Mutating a nanobody against a RidA family protein

The target is a RidA family protein, or possibly one domain of it, and the binder is a 115-residue nanobody. All structures and effects on binding described here come from computation and await experimental testing.

Target sequence: MMERYDVGPRMSEMTVHNKVAYLSGQIPEDTSQDITGQTRQVLAEIDKLLALVASDRQHVLRAEVFLADIADFDGMNKAWDEWVVEGATPARATFEAKLAHAEWKVEIVITAAVP

Starting nanobody: QVQLQESGGGLVQAGGSLRLSCAASGSSVRIHIMTWYRQAPGKQREWVATMDSHYFPDYASSVEGRFTLSRDNAKNTVYLQMNSLKPEDTAVYYCNLRRYGQEYWGQGTQVTVSS

Predicted structure:
Amino acid sequence: MMERYDVGPRMSEMTVHNKVAYLSGQIPEDTSQDITGQTRQVLAEIDKLLALVASDRQHVLRAEVFLADIADFDGMNKAWDEWVVEGATPARATFEAKLAHAEWKVEIVITAAVP
Amino acid sequence: QVQLQESGGGLVQAGGSLRLSCAASGSSVRIHIMTWYRQAPGKQREWVATMDSHYFPDYASSVEGRFTLSRDNAKNTVYLQMNSLKPEDTAVYYCNLRRYGQEYWGQGTQVTVSS
């Protein structure tokens, strides 16, 4: 059985199938902040969405991090390293990409287990 | 608690313009899916336009090209710019917010387009 959260005409914010949650790409709300601040916002949003299905940051399977500028790698990691749990880090890849809005410095796509 | 407030309705002559606002208030308000619906007397509520969490709009065919969505994240507000208004656009306009598995409705704002 498939579950969908915050369903729109072209996308849902999260879907769940076979105990795996798939999040839409998460973006910062306040884009006036630097890369570290924007990343903290994105990670906080991920936490809130995972909590809807009794998941959390320790159950993240795959993380895809898209940076508008790869020079922001270390600033992104500053927020990331605060957020991850030692011994329970996800499979992560980091890319540079032109994001859908110029003010976004980061977008993160998450796949997580639902315990 | 999240609350929605529509504003900007009123009486306008055919061919005129109005700008509706839907402001979301409450602690740490995030907007995932914001939708405008309208309901004319004696008719079922109909979908007008949706703004998703990535700021991409989608429109009903009856309003496409005449209505434009925009968003101001600092004010947690979505706007519906209504141009080239027709008497058929006369209705109560409602905004609807979906976030974190919950749905919220505003009280509505009356739009009346005279010939």

Numbering runs sequentially along each chain, without an antibody scheme. In the starting model, the nanobody's CDR3 loop runs along target D6 and V7 and lays Y100 against a target helix. In CDR1, R30 reaches target I27, E29 and E45, while H32 meets target D6, E13 and E45. CDR2 covers target P9, R10, M11 and E13 and extends to target G25, A100, H101 and W104. Each variant is built from, and compared with, the best design so far, called the reference.

Variant 1. We look at Y55->G with Y100->S. In CDR2, Y55 rests against target H101 and W104. In CDR3, Y100 lies along target E45, K48, L49 and L52, hydrogen bonds to E45, and binds target D6 through its backbone. The predicted call is greatly reduced binding. No reliable bound arrangement emerges. Removing both rings probably costs too much contact surface, though their shares cannot be separated.

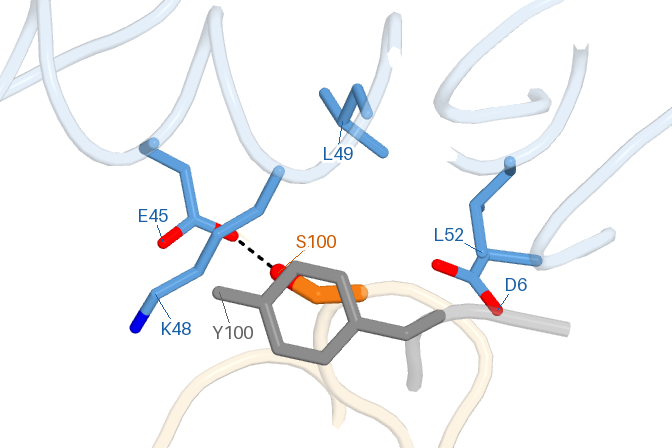
Y100->S beside target D6, E45, K48, L49 and L52, with the old side chain gray, the new one orange and target residues blue. In every panel, a dashed line is a polar contact in that particular model; a bond that most other predictions lack is treated as absent in the text.

Variant 2. This combines V29->A, F56->V and R98->K. V29 in CDR1 grazes target E29, F56 in CDR2 leans on target A100, and R98 in CDR3 lies against target D6 and hydrogen bonds to the target's V7 backbone. Here, modeled binding stays about where it was, and the reference stands. K98 keeps the V7 bond, A29 has no lasting contact, and V56 only brushes target R10. Nanobody H54 gains a hydrogen bond to target E107, which may offset the lost packing.

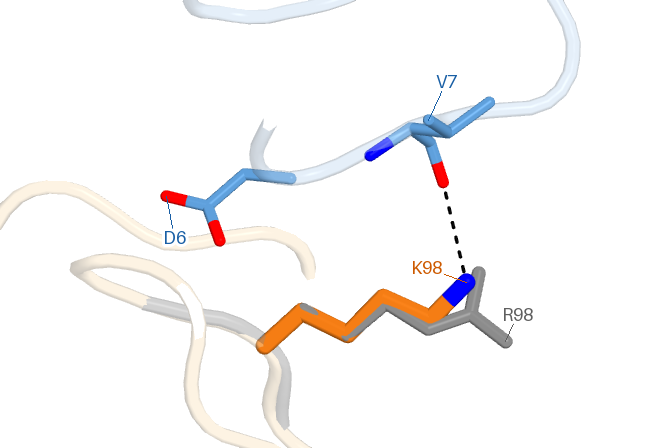
R98->K with target D6 and V7.

Variant 3. Y100->D replaces the ring on the target's helix with a short acid. Predicted affinity goes down sharply. D100 keeps the backbone bond to target D6 and touches target K48, but loses the leucines and places negative charge near target D6 and E45. Lost packing and repulsion probably outweigh a new salt bridge from nanobody R99 to target E29.

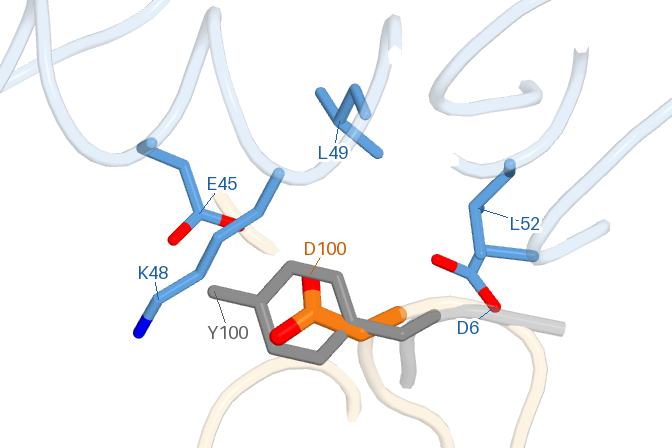
Y100->D with target D6, E45, K48, L49 and L52.

Variant 4. Y100->N puts a neutral amide at the same helix contact. Against the reference, it likely loses on binding by a wide margin. N100 also retains only the backbone bond to target D6 and contact with target K48. Charge alone therefore seems insufficient to explain variant 3: both short residues miss the leucines and the hydrogen bond to target E45.

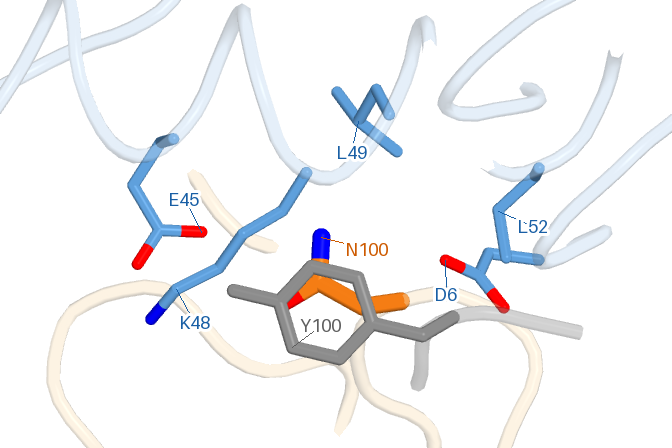
Y100->N with target D6, E45, K48, L49 and L52.

Variant 5. D52->F in CDR2 comes with Q102->R in CDR3. D52 sits against target M11, and Q102 skims target D6. The computed change in binding is a large decrease. F52 touches target M11 and E13, R102 finds no steady partner, and the nanobody shifts. Its S53 loses a hydrogen bond to target E13, and its H54 leaves target G25. The ring may crowd CDR2, although neither mutation is tested alone.

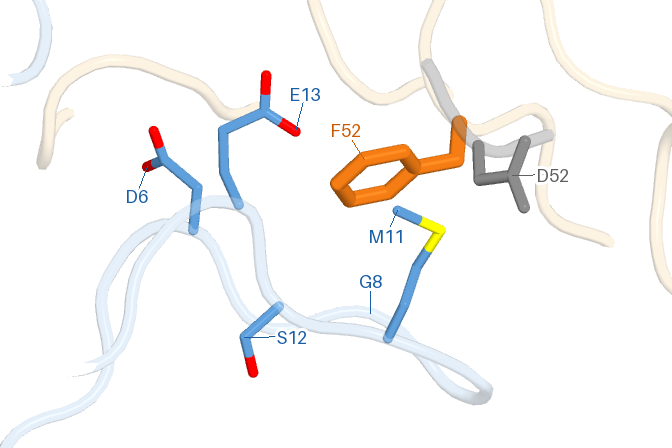
D52->F with target D6, G8, M11, S12 and E13.

Variant 6. Next come F56->G, at the contact with target A100, and R98->Q, beside target D6 and V7. The prediction is reduced binding. Q98 preserves the arginine's contacts, but G56 makes none that last. Nanobody R30 also slips off target E29, and nanobody H54 off target W104. Loss of either the ring or the positive charge could contribute.

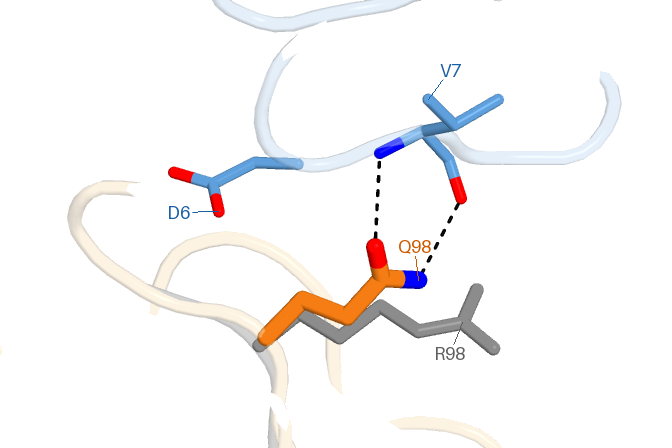
R98->Q with target D6 and V7.

Variant 7. R98->Y swaps the arginine at target D6 and V7 for an aromatic residue. With this mutation, modeled binding gets much worse. Y98 still touches D6 but loses the hydrogen bond to the V7 backbone. Arginine, lysine and glutamine all make that bond, suggesting that the site suits a flexible hydrogen bond donor.

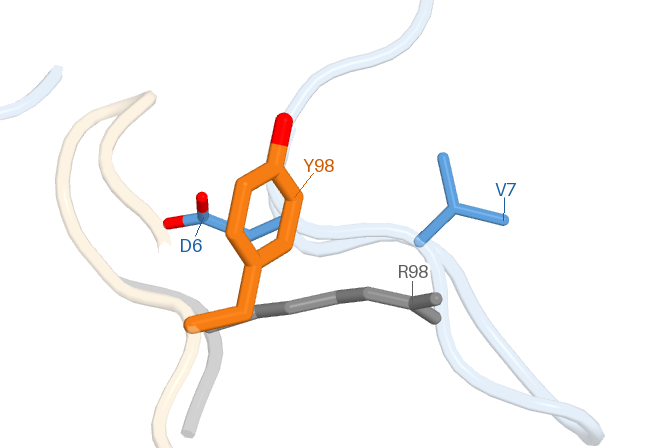
R98->Y with target D6 and V7.

Variant 8. This combines V29->S, R98->K and R99->S. V29 grazes target E29, R98 holds target D6 and V7, and R99 in CDR3 has only slight contact with D6. Predicted affinity goes up, and all three mutations enter the new reference. K98 keeps the arginine's contacts, S99 adds a backbone hydrogen bond to target D6, and S29 makes no steady contact. Framework residue N73 also settles against target E29. A closer fit of CDR3 is plausible, but no single mutation can take the credit.

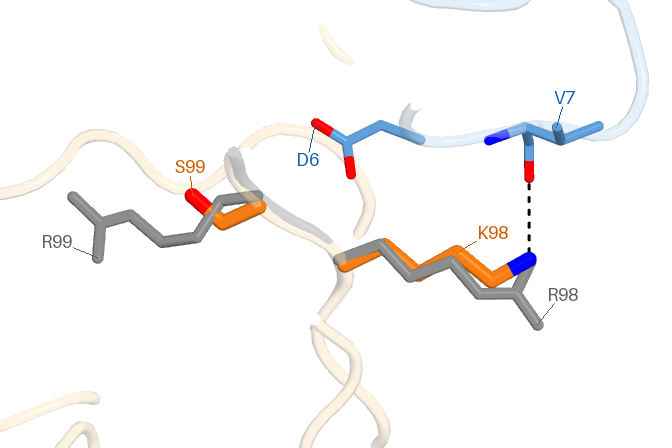
R98->K and R99->S with target D6 and V7.

Variant 9. F56->G alone removes a ring that now touches target A100 and H101. Against the new reference, it likely loses on binding. G56 has no steady contact, and although nanobody Y55 gains target M11, S53 loses target E13 and H54 loses packing with target G25 and W104. In this version of the loop, the ring seems to help position its neighbors.

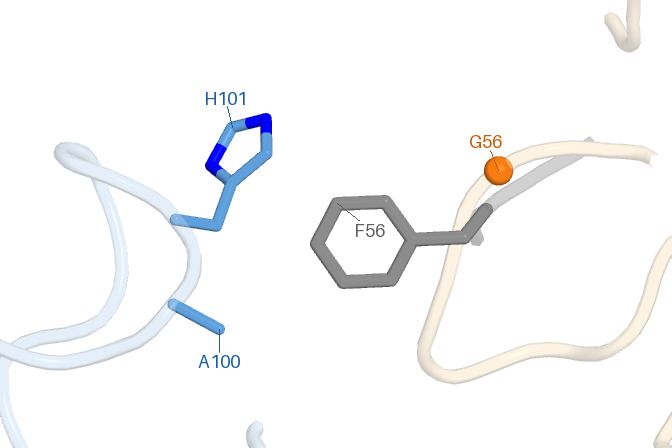
F56->G with target A100 and H101.

Variant 10. S53->Y enlarges the CDR2 serine that hydrogen bonds to target E13. The expected effect on binding is a decrease. Y53 lies against target E13 and I27 and hydrogen bonds to target Q26 and the I27 backbone. Nanobody R30 and I33 gain contacts too, so the contacts do not readily explain the result. The lost bond to E13, or strain from the added bulk, may matter more.

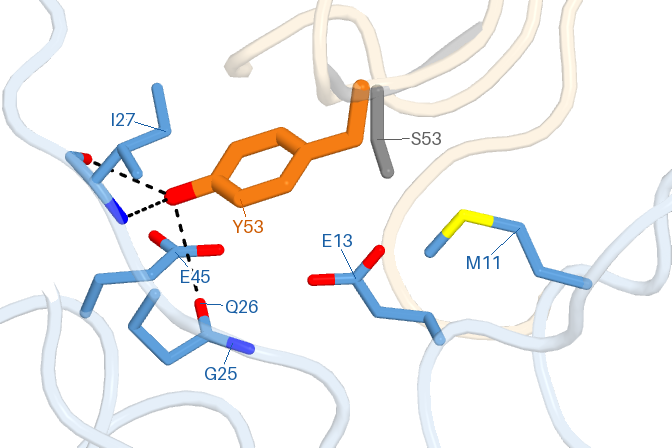
S53->Y with target M11, E13, G25, Q26, I27 and E45.

Variant 11. We pair F56->G, at target A100 and H101, with Q102->E, at the fringe of target D6. The predicted call is weaker binding. E102 remains peripheral and G56 has no lasting contact. Nanobody H54 trades target G25 and H101 for E13, which nanobody S53 releases. The resemblance to variant 9 suggests that the glycine is enough to explain the loss.

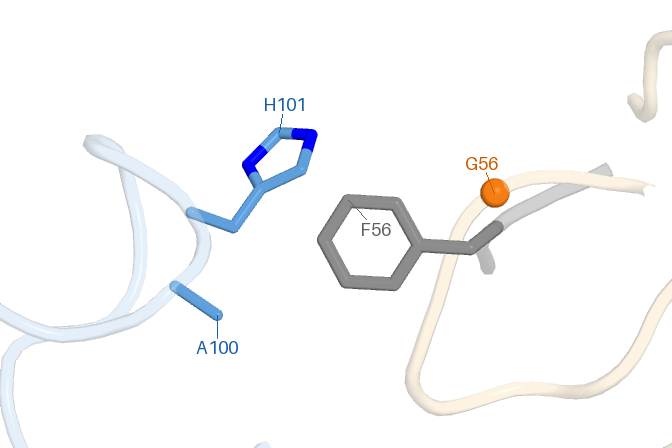
F56->G with target A100 and H101.

Variant 12. D52->W, H54->M and F56->L all alter CDR2. D52 now just brushes target M11, and F56 touches target A100 and H101. H54 nestles among target M11, G25 and W104, hydrogen bonding to the G25 backbone and, through its own backbone, to H101. For this trio, modeled binding gets worse. W52 spreads over target M11, S12 and E13, L56 meets target A100 and W104, and M54 moves to target E29. The new packing apparently cannot replace the hydrogen bonds lost by nanobody residues 53 and 54.

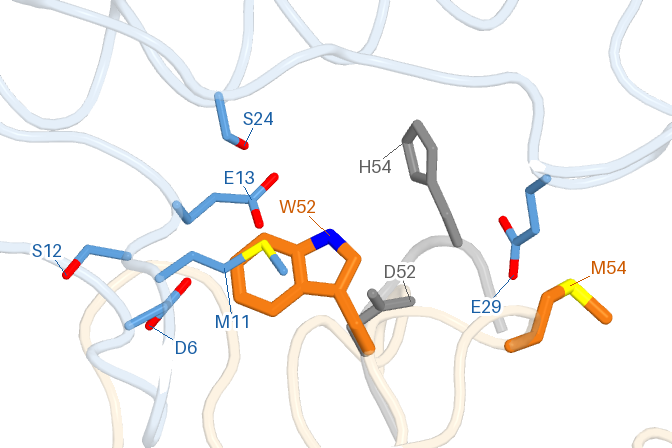
H54->M and D52->W, with the old binder laid onto the new pose, beside target D6, M11, S12, E13, S24 and E29.

Variant 13. F56->L, at target A100 and H101, comes with G101->P in CDR3, where the glycine's backbone hydrogen bonds to target D6. Predicted affinity falls steeply. The model gives no dependable placement. Proline lacks a backbone NH and restricts the loop, making it the likelier cause, though it is not tested alone.

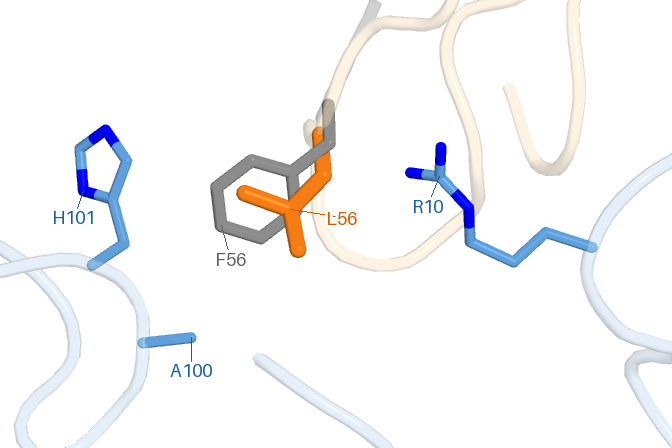
F56->L with target R10, A100 and H101.

Variant 14. H32->N in CDR1 accompanies F56->L, again at target A100 and H101. H32 hydrogen bonds to target D6 and E45 and touches target E13. Against the reference, this pair likely loses on binding. N32 keeps D6 and E13 but misses E45, and nanobody Y100 loses its packing there too. L56 merely grazes target R10. A looser hold on E45 may contribute, as may the missing phenylalanine.

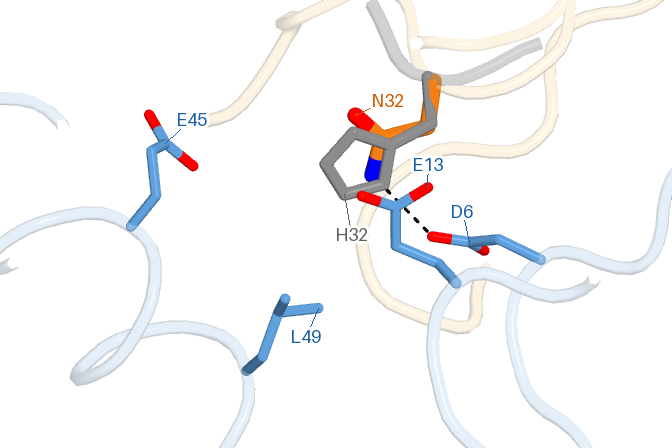
H32->N with target D6, E13, E45 and L49.

Variant 15. F56->G is joined by P57->A. F56 touches target A100 and H101, while the neighboring proline has no steady target contact. The computed change in binding is an increase, and both mutations enter the reference. G56 and A57 only skim target R10, but elsewhere nanobody H54 bonds to target E107, R30 forms a salt bridge with target E45, and Y55 trades target I27 for H101. Comparison with variant 9 shows that P57->A makes the difference when glycine is present, perhaps by letting CDR2 relax.

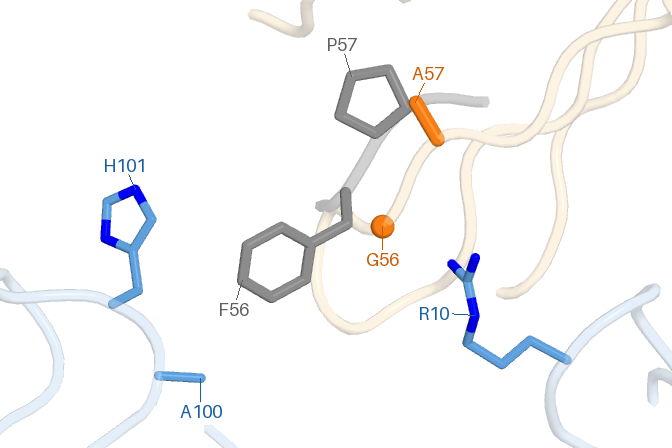
F56->G and P57->A with target R10, A100 and H101.

Variant 16. This combines H54->T, K98->I and S99->R. H54 contacts target M11, G25, W104 and E107, K98 holds target D6 and V7, and the S99 backbone bonds to D6. The prediction is reduced binding. T54 touches target M11 and makes a backbone bond to target H101, but misses the histidine's other partners. I98 loses the V7 bond, and R99 only grazes D6. Any of these losses could be responsible.

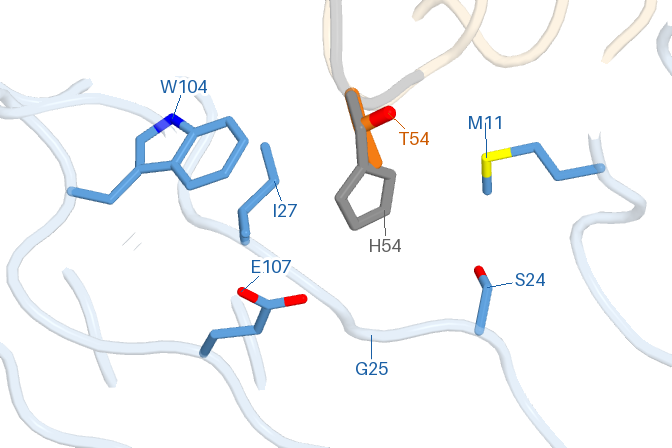
H54->T with target M11, S24, G25, I27, W104 and E107.

Variant 17. S28->G changes a CDR1 residue with no steady target contact. Here, modeled binding gets better, and the mutation joins the reference. G28 has no steady contact either, so the contacts offer no explanation. Glycine may allow a more comfortable turn leading into nanobody R30 and H32.

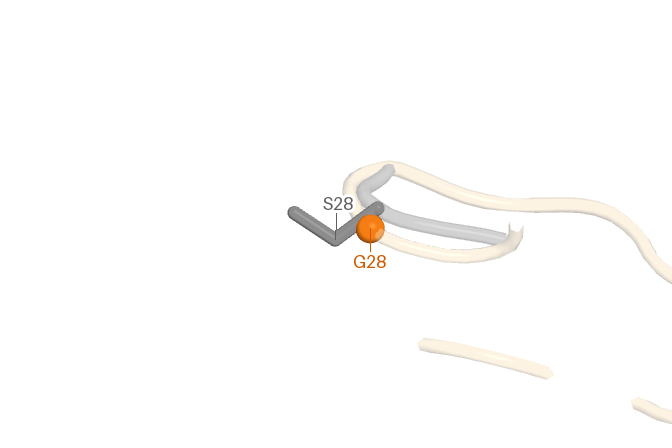
S28->G, with no target residue near enough to be drawn.

Variant 18. S99->H replaces the serine whose backbone bonds to target D6. Predicted affinity goes down sharply. H99 keeps that bond, nanobody I33 loses target V7, and nanobody R30 gains contacts with target Q26 and I27. These changes hardly explain so large a drop. A small side chain may simply fit better here, consistent with the variants that exchange serine and arginine.

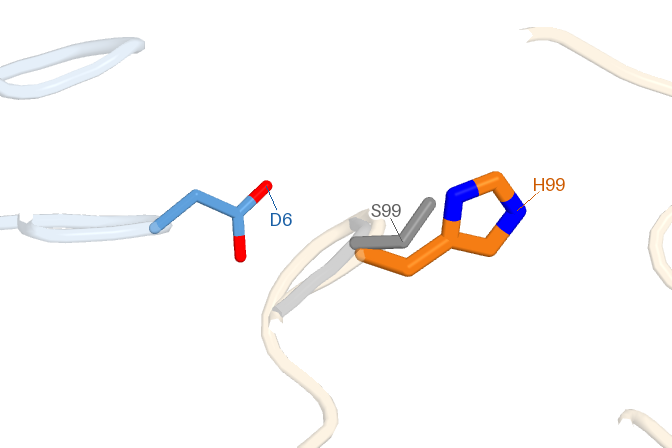
S99->H with target D6.

Variant 19. H54->Y replaces the histidine that sits among target M11, G25 and W104 and hydrogen bonds to target G25, H101 and E107. Against the reference, it likely ties on binding, and the histidine stays. Y54 gives up G25 and H101, but keeps M11, W104 and the E107 bond and adds packing with target A100. Its larger polar ring seems to compensate for the lost bonds.

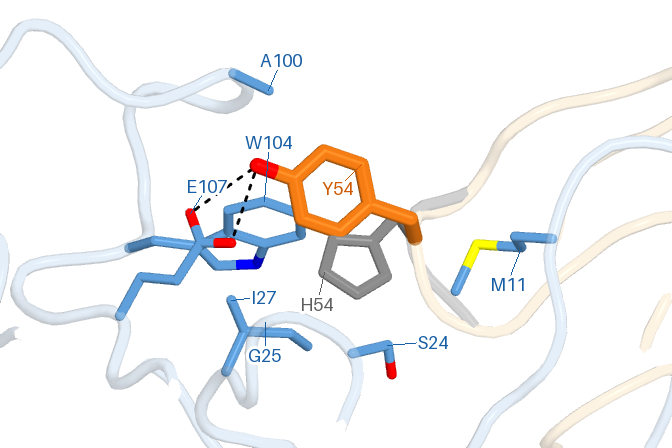
H54->Y with target M11, S24, G25, I27, A100, W104 and E107.

The best design overall is variant 17, carrying S28->G, V29->S, F56->G, P57->A, R98->K and R99->S. It is predicted to bind far better than the starting nanobody, and its interface is modeled with confidence.

Final nanobody: QVQLQESGGGLVQAGGSLRLSCAASGSGSRIHIMTWYRQAPGKQREWVATMDSHYGADYASSVEGRFTLSRDNAKNTVYLQMNSLKPEDTAVYYCNLKSYGQEYWGQGTQVTVSS

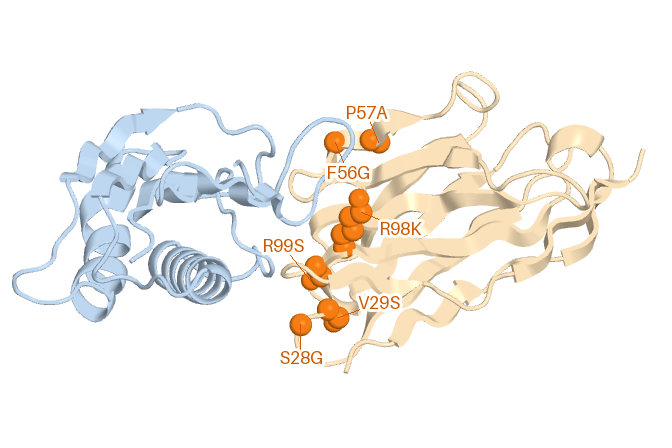
The whole final complex, with the target pale blue, the nanobody pale orange and side chains that differ from the start as orange spheres.

For this target, the predictions favor a CDR3 that follows target D6 and V7 closely, with a flexible donor such as lysine at 98, a small serine at 99 and glycine at 101. Tyrosine at nanobody position 100 suits the target's helix, covering its leucines while bonding to its E45. In CDR1, R30 and H32 also engage that acid. In CDR2, the models favor serine at 53 for target E13, and histidine or tyrosine at 54 for target M11, W104 and E107, with Y55 retained beside target H101. Nanobody glycines are favored at 28, and at 56 when paired with alanine at 57. The predictions argue against short polar or acidic residues at nanobody position 100 and new rings at 53, 98 or 99. Less directly, they also discourage bulk at 52 and proline at 101.